The target is a chitin-binding type-3 domain-containing protein from Eubacteriales, or possibly one domain of it.

Target sequence: MLTNKQKELIGVLKGSLPTAPDEVALQHADWYPVWRPEICVKVGDRLTYDGALYRCLQEHDTQETWTPVDAPSLWAKVLIPNPDIIPAWEQPDSTNAYVAGDKVIHNGKTWESLVDGNVWEPGAVGTESLWAEVTE

Starting minibinder sequence: NNNEKLKELKKIKVRLIKIGLEIVGAWLKRAKNKKITEKIFKKNRKRFDAAKELIDDFREVFSDKELEELAERHKELLKELEEIYKRSQ

Computed backbone of the complex, before any changes:
Amino acid sequence: MLTNKQKELIGVLKGSLPTAPDEVALQHADWYPVWRPEICVKVGDRLTYDGALYRCLQEHDTQETWTPVDAPSLWAKVLIPNPDIIPAWEQPDSTNAYVAGDKVIHNGKTWESLVDGNVWEPGAVGTESLWAEVTE
Amino acid sequence: NNNEKLKELKKIKVRLIKIGLEIVGAWLKRAKNKKITEKIFKKNRKRFDAAKELIDDFREVFSDKELEELAERHKELLKELEEIYKRSQ
């Protein structure tokens, strides 16, 4: 059916889904996991619930009473972003740091890098000189 | 039946290729006026190459209009990626 090489190539493409900009993710929300109780979710994870795509705002273990609709402190509904396509923040390694002017989406907010060589998480304590929230 | 399930599996795989190319395309638009590192270029090239190889493989096995459209889209995106990388050198 599928060769081992084809399975590997499909894995490469599937690995790109978490990095998709919200505009692309919204067109293909059915490819994102469905929200369910008793899973561990990380900041930035996107899940579907009741026909909409939501972004996790705080790391937690899900439970039935904290649905994305009922827990707005834990989830933000993914909406069509500004007209520029902006990717989700991805933890860089030593060779792919962000550069000044790069924009990312993280924790439901849009950030712009203020420096080259930026490997730091937007919004983390002490990163105010490295990332500025884009509020336009 | 099995034929309908096989058609659905083919559609899922073609859609995955489409999503992969859409992600790269969106990234290219954001990178249009920026310099990119060699590492970022290689990361996106790996996604491109995976998509191309799957497109070529599947075109030999079944006929699909969307797959042909993806092959043309891949060519366009590759030119854009290479142009951005040259500008970043």

All structures and outcomes described here are computed predictions, and none is an experimental measurement.

The first variant carries E4->D, which shortens an acidic side chain on binder helix 1 that has no lasting contact with the target. Computed binding stays about the same. The aspartate makes no steady contact either, which probably explains the indifference, and the starting design remains the running best.

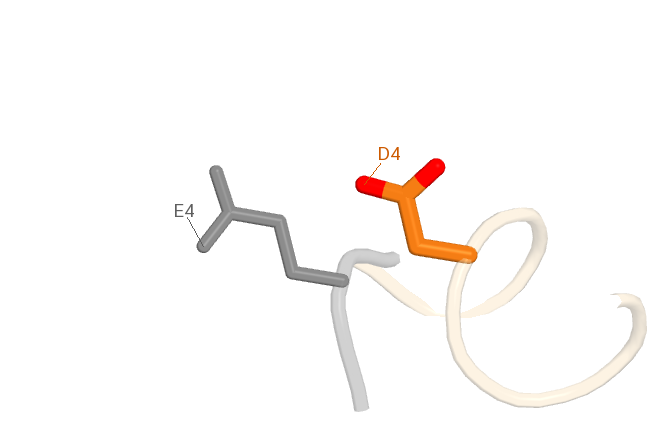
E4->D is shown with the old side chain gray and the new one orange; target residues, blue in close-ups, are here too distant to be drawn. Each close-up shows one of several predicted models, with close polar atoms joined by dashes; only those that persist from model to model count as bonds in the text.

I17->K + K39->E changes a helix 1 isoleucine that grazes target L13 and a helix 2 lysine with no regular target partner. The pair is predicted to weaken binding and is dropped. The variant cannot be placed reliably on the target. A charge beside the nonpolar target L13 may be unfavorable, but the two mutations are not tested separately.

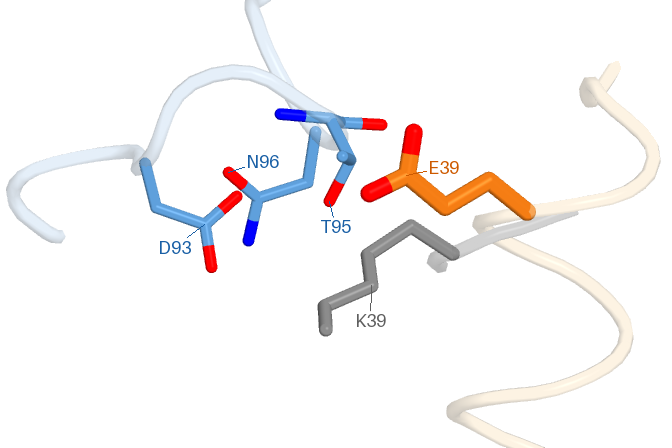
K39->E is shown near target D93, T95 and N96, with the variant overlaid on the earlier pose.

In L16->S + R30->W, the original leucine sits among target I10, L13, K14 and W31, while the arginine only brushes target P21. This variant scores below the running best and is set aside. Its binding geometry is uncertain. Serine is probably too small and polar to cover the largely hydrophobic patch under the leucine, although the added tryptophan may share the blame.

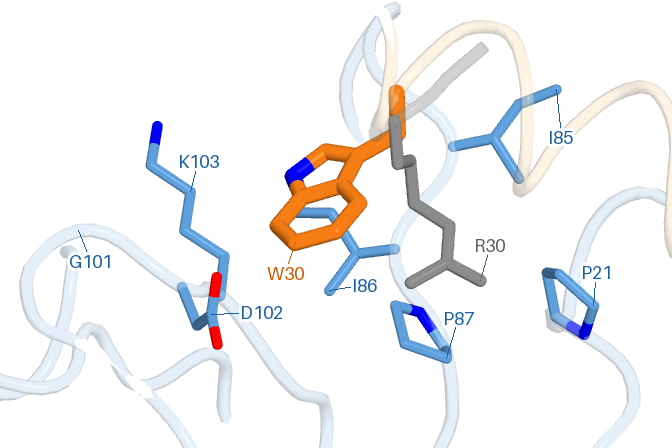
R30->W is overlaid on the earlier pose, with target P21, I85, I86, P87, G101, D102 and K103.

R15->E + K43->R reverses the charge of a helix 1 arginine that forms a salt bridge with target D30, hydrogen-bonds to target H28 and rests against target W31. Binder K43 has no stable contact. Computed binding goes up, and both mutations enter the running best. Binder E15 still lies against target W31 and now hydrogen-bonds to it, but its charge is close to the like charge of target D30, and binder R43 finds no steady partner. These contacts do not readily explain the gain.

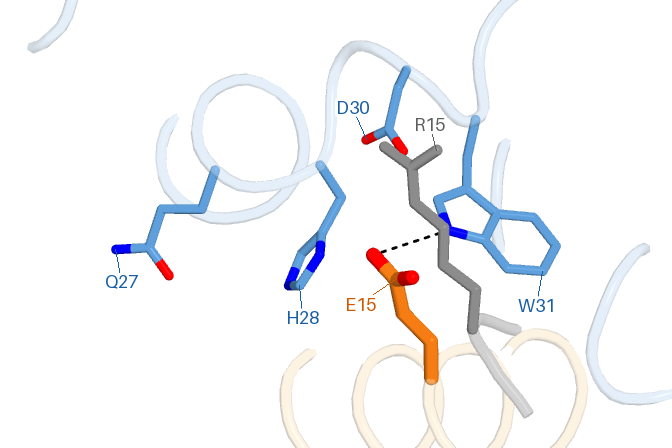
R15->E is shown with target Q27, H28, D30 and W31.

A50->Y + E53->W puts two aromatic rings on helix 2, where the alanine meets target L9, V12 and L13 and the glutamate leans on target L9. The result is far inferior by the score and is not kept. No dependable bound arrangement emerges. The alanine appears to sit where the two helices approach closely, so a tyrosine could force them apart; the tryptophan may add to the crowding.

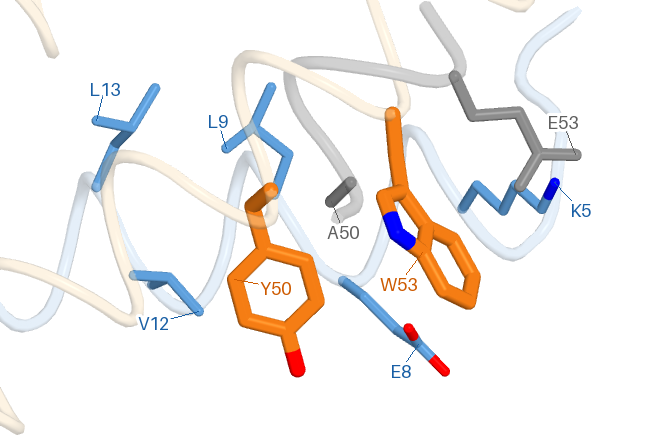
A50->Y + E53->W is shown with target K5, E8, L9, V12 and L13.

R47->I replaces a helix 2 arginine that lies against target S16 and hydrogen-bonds to target T19. This mutation is predicted to strengthen binding greatly and is carried forward. The isoleucine keeps the contact with target S16 and gives up the hydrogen bond, while binder R43 now settles against target T19. A compact nonpolar side chain plausibly covers this spot at less cost than a flexible, charged one, which must lose freedom and shed water to bind.

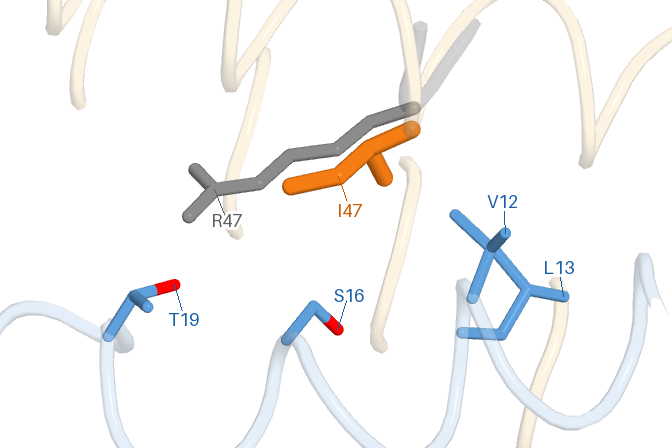
R47->I is shown with target V12, L13, S16 and T19, with the old binder superposed on the new pose.

I23->H + A51->V alters a helix 1 isoleucine touching target S16 and A20, and a helix 2 alanine that just reaches target L13. Computed binding goes down sharply, leaving the running best unchanged. The histidine keeps both contacts, hydrogen-bonds to target S16 and reaches target P21, and the valine presses on target L13. Elsewhere, however, binder R43, A50 and F58 lose their contacts with target T19, L9 and L2, respectively. The larger side chains may gain locally by disturbing the fit of the whole helix.

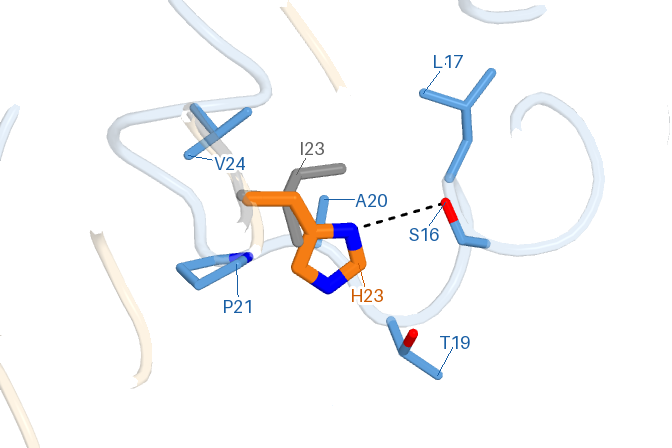
I23->H is shown with target S16, L17, T19, A20, P21 and V24.

L16->F enlarges the leucine nestled among target I10, L13, K14 and W31. The mutation is expected to hurt binding, so leucine stays. Phenylalanine touches the same residues, but binder E22 loses its contact with target V24. Hydrophobicity alone seems insufficient here, since the rigid ring may shift helix 1 where the branched leucine fits.

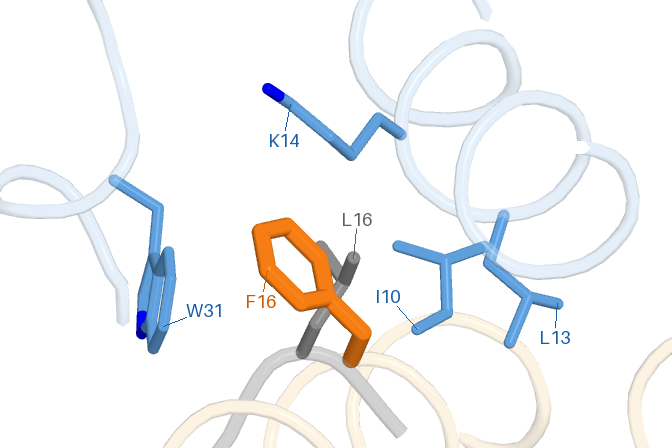
L16->F is shown with target I10, L13, K14 and W31.

E15->M + A50->Y replaces a glutamate that, in the running best, hydrogen-bonds to target H28 and lies on target W31, and an alanine that contacts target L9 and V12. The variant scores far below the running best and is discarded. Its position on the target is unresolved. Tyrosine 50 is common to this variant and the earlier double aromatic one, which points to crowding, though losing the glutamate's hydrogen bond may also matter.

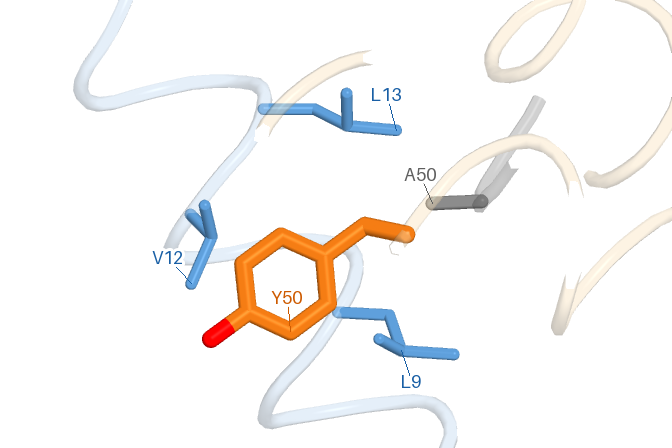
A50->Y is shown with target L9, V12 and L13.

I23->E introduces an acid in place of the isoleucine against target S16 and A20. It is predicted to weaken binding severely and is not retained. The complex has no well-defined structure, but a likely cause is the burial of a charge without a compensating partner. Together with the histidine variant, this suggests that the site prefers a moderately sized nonpolar side chain.

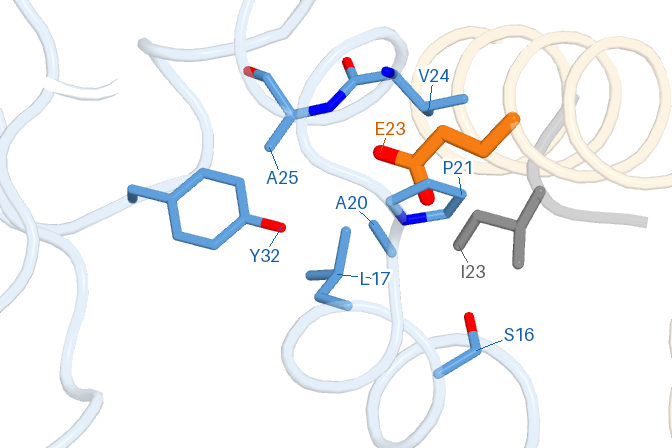
I23->E is overlaid on the earlier pose, with target S16, L17, A20, P21, V24, A25 and Y32.

E22->D + A26->T shortens a glutamate that touches target V24 and H28 and hydrogen-bonds to the latter, and enlarges an alanine on target P21. Computed binding is essentially unchanged, and neither mutation is adopted. The aspartate preserves the hydrogen bond and the contact with target V24. The threonine still meets target P21, although binder W27 no longer does. This edge of the interface appears to tolerate modest changes that keep its main contacts.

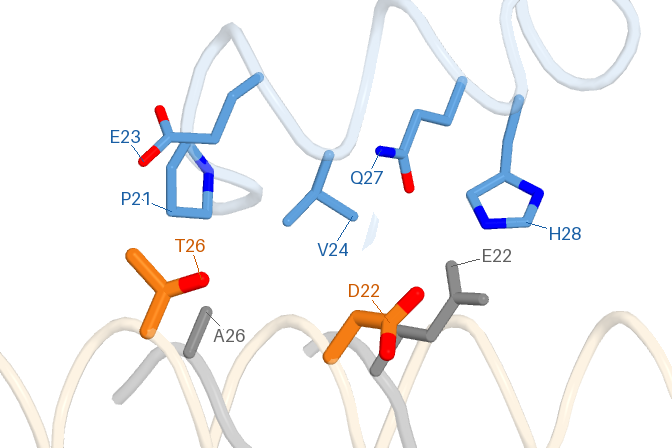
E22->D + A26->T is shown with target P21, E23, V24, Q27 and H28.

D57->W + E80->Y exchanges a helix 2 aspartate that hydrogen-bonds to target Q6 and a helix 3 glutamate that does not engage the target. Predicted binding falls steeply, and the running best stands. No bound orientation can be trusted. Position 57 is the likelier cause, because tryptophan adds bulk and cannot accept a hydrogen bond as aspartate does, but an effect of the tyrosine is not excluded.

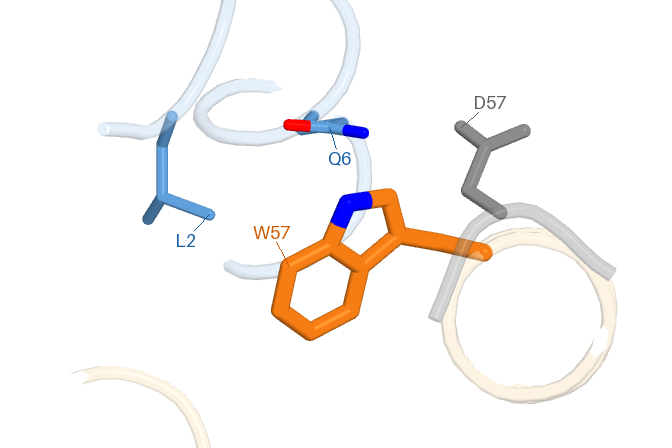
D57->W is overlaid on the earlier pose, with target L2 and Q6.

A50->W changes only the alanine facing target L9 and V12. By the score it is far inferior, and alanine is kept. The binder again lacks a reliable placement. This single mutation shows that a large ring at position 50 is enough to disrupt the modelled interface, probably for lack of room, and it supports the same reading of both tyrosine variants.

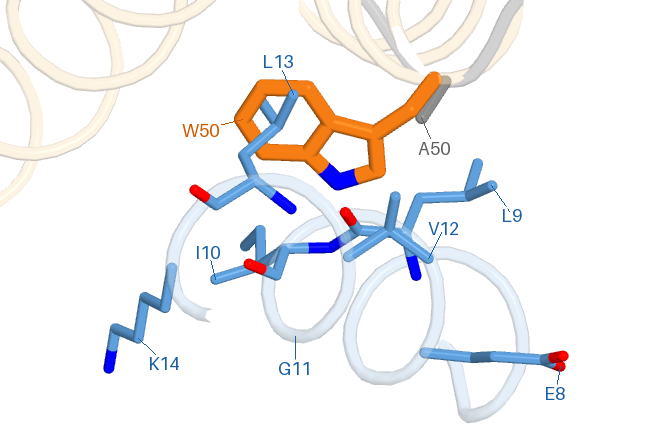
A50->W is overlaid on the earlier pose, with target residues E8 through K14.

E15->R + R43->E reverses two charges, at the glutamate that hydrogen-bonds to target H28 and rests on target W31, and at the arginine touching target T19. The variant scores level with the running best and does not replace it. Binder R15 keeps both interactions and restores the salt bridge to target D30, while binder E43 makes no lasting contact. Position 15 seems to accept either charge on a long, hydrogen-bonding side chain, although the two mutations could be offsetting each other.

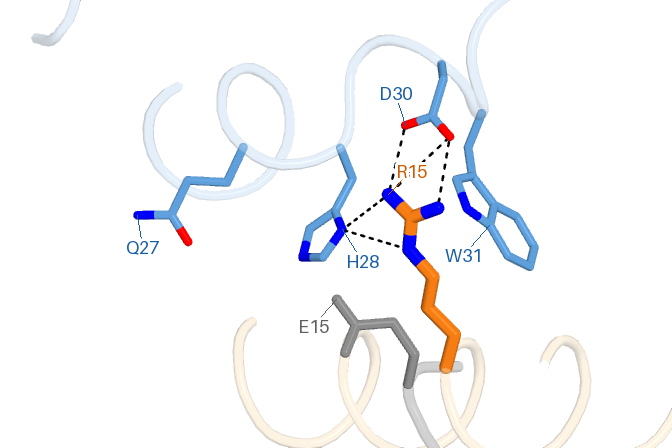
E15->R is shown with target Q27, H28, D30 and W31.

I19->T + E53->N puts smaller polar residues in place of a helix 1 isoleucine on target H28 and W31 and the glutamate alongside target L9. The combination is expected to hurt binding badly and is rejected. How the variant would dock is unclear. Both mutations remove carbon surface that lies against the target, so lost packing is a plausible cause, though it cannot be assigned to either alone.

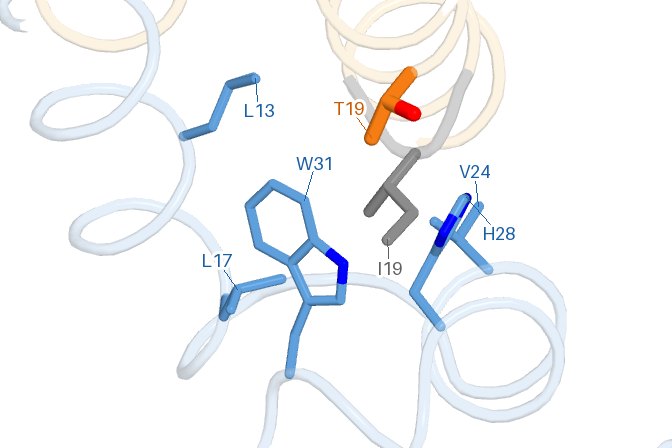
I19->T is shown with target L13, L17, V24, H28 and W31.

I40->E + R43->Q changes a helix 2 isoleucine with no persistent target contact and the arginine resting on target T19. This variant scores above the running best and takes its place. Neither new residue contacts the target steadily, and binder W27 loses its contact with target P21, so the contacts leave the gain unexplained. An indirect effect of surface charge or helix stability is possible.

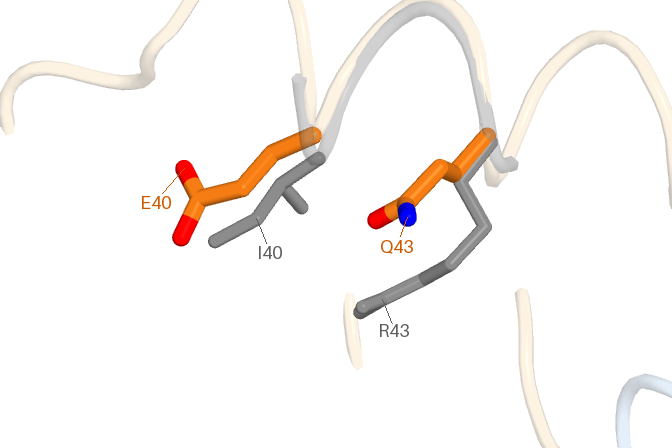
I40->E + R43->Q is shown with the old binder superposed on the new pose and no target residue near enough to draw.

The best design overall differs from the start by R15->E + I40->E + K43->Q + R47->I. It scores far above the starting design, and its interface is predicted with confidence.

Final sequence: NNNEKLKELKKIKVELIKIGLEIVGAWLKRAKNKKITEKEFKQNRKIFDAAKELIDDFREVFSDKELEELAERHKELLKELEEIYKRSQ

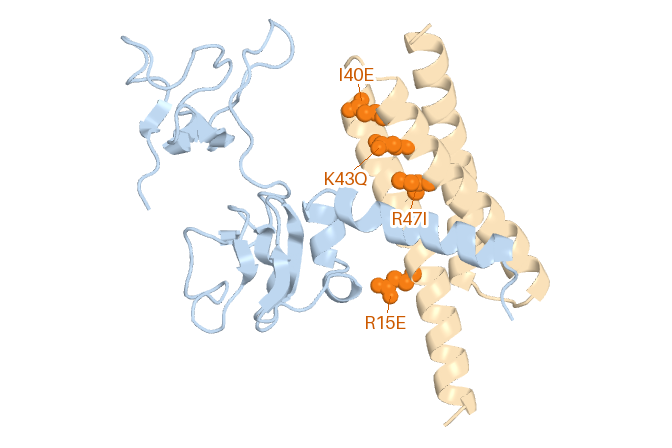
The whole final complex is shown with the target pale blue, the binder pale orange and the side chains that differ from the start as orange spheres.

The predictions favor a binder that lays two helices over the largely nonpolar surface running from target L2 to W31, with side chains closely matched in size. On helix 1, aliphatic residues carry the interface: L16 against target I10, L13, K14 and W31, I19 against target L17, H28 and W31, and I23 against target S16 and A20. On helix 2, they favor a small A50 against target L9, V12 and L13, and isoleucine over arginine at position 47 beside target S16, the only gain traced to a single mutation. Binder L54, against target Q6, L9, I10 and L13, also looks central but is untested.

Polar contacts border this core, with binder E15 hydrogen-bonding to target H28 and W31, binder E22 to target H28, and binder D57 to target Q6. Position 15 appears to accept glutamate or arginine, so a salt bridge to target D30 is optional, and positions 22 and 26 tolerate conservative changes. The predictions argue most directly against large rings at binder positions 16 and 50 and an acid at 23. Less certainly, because the evidence comes from paired mutations, they disfavor small polar residues at 16 and 19, histidine at 23 and a bulky replacement for binder D57.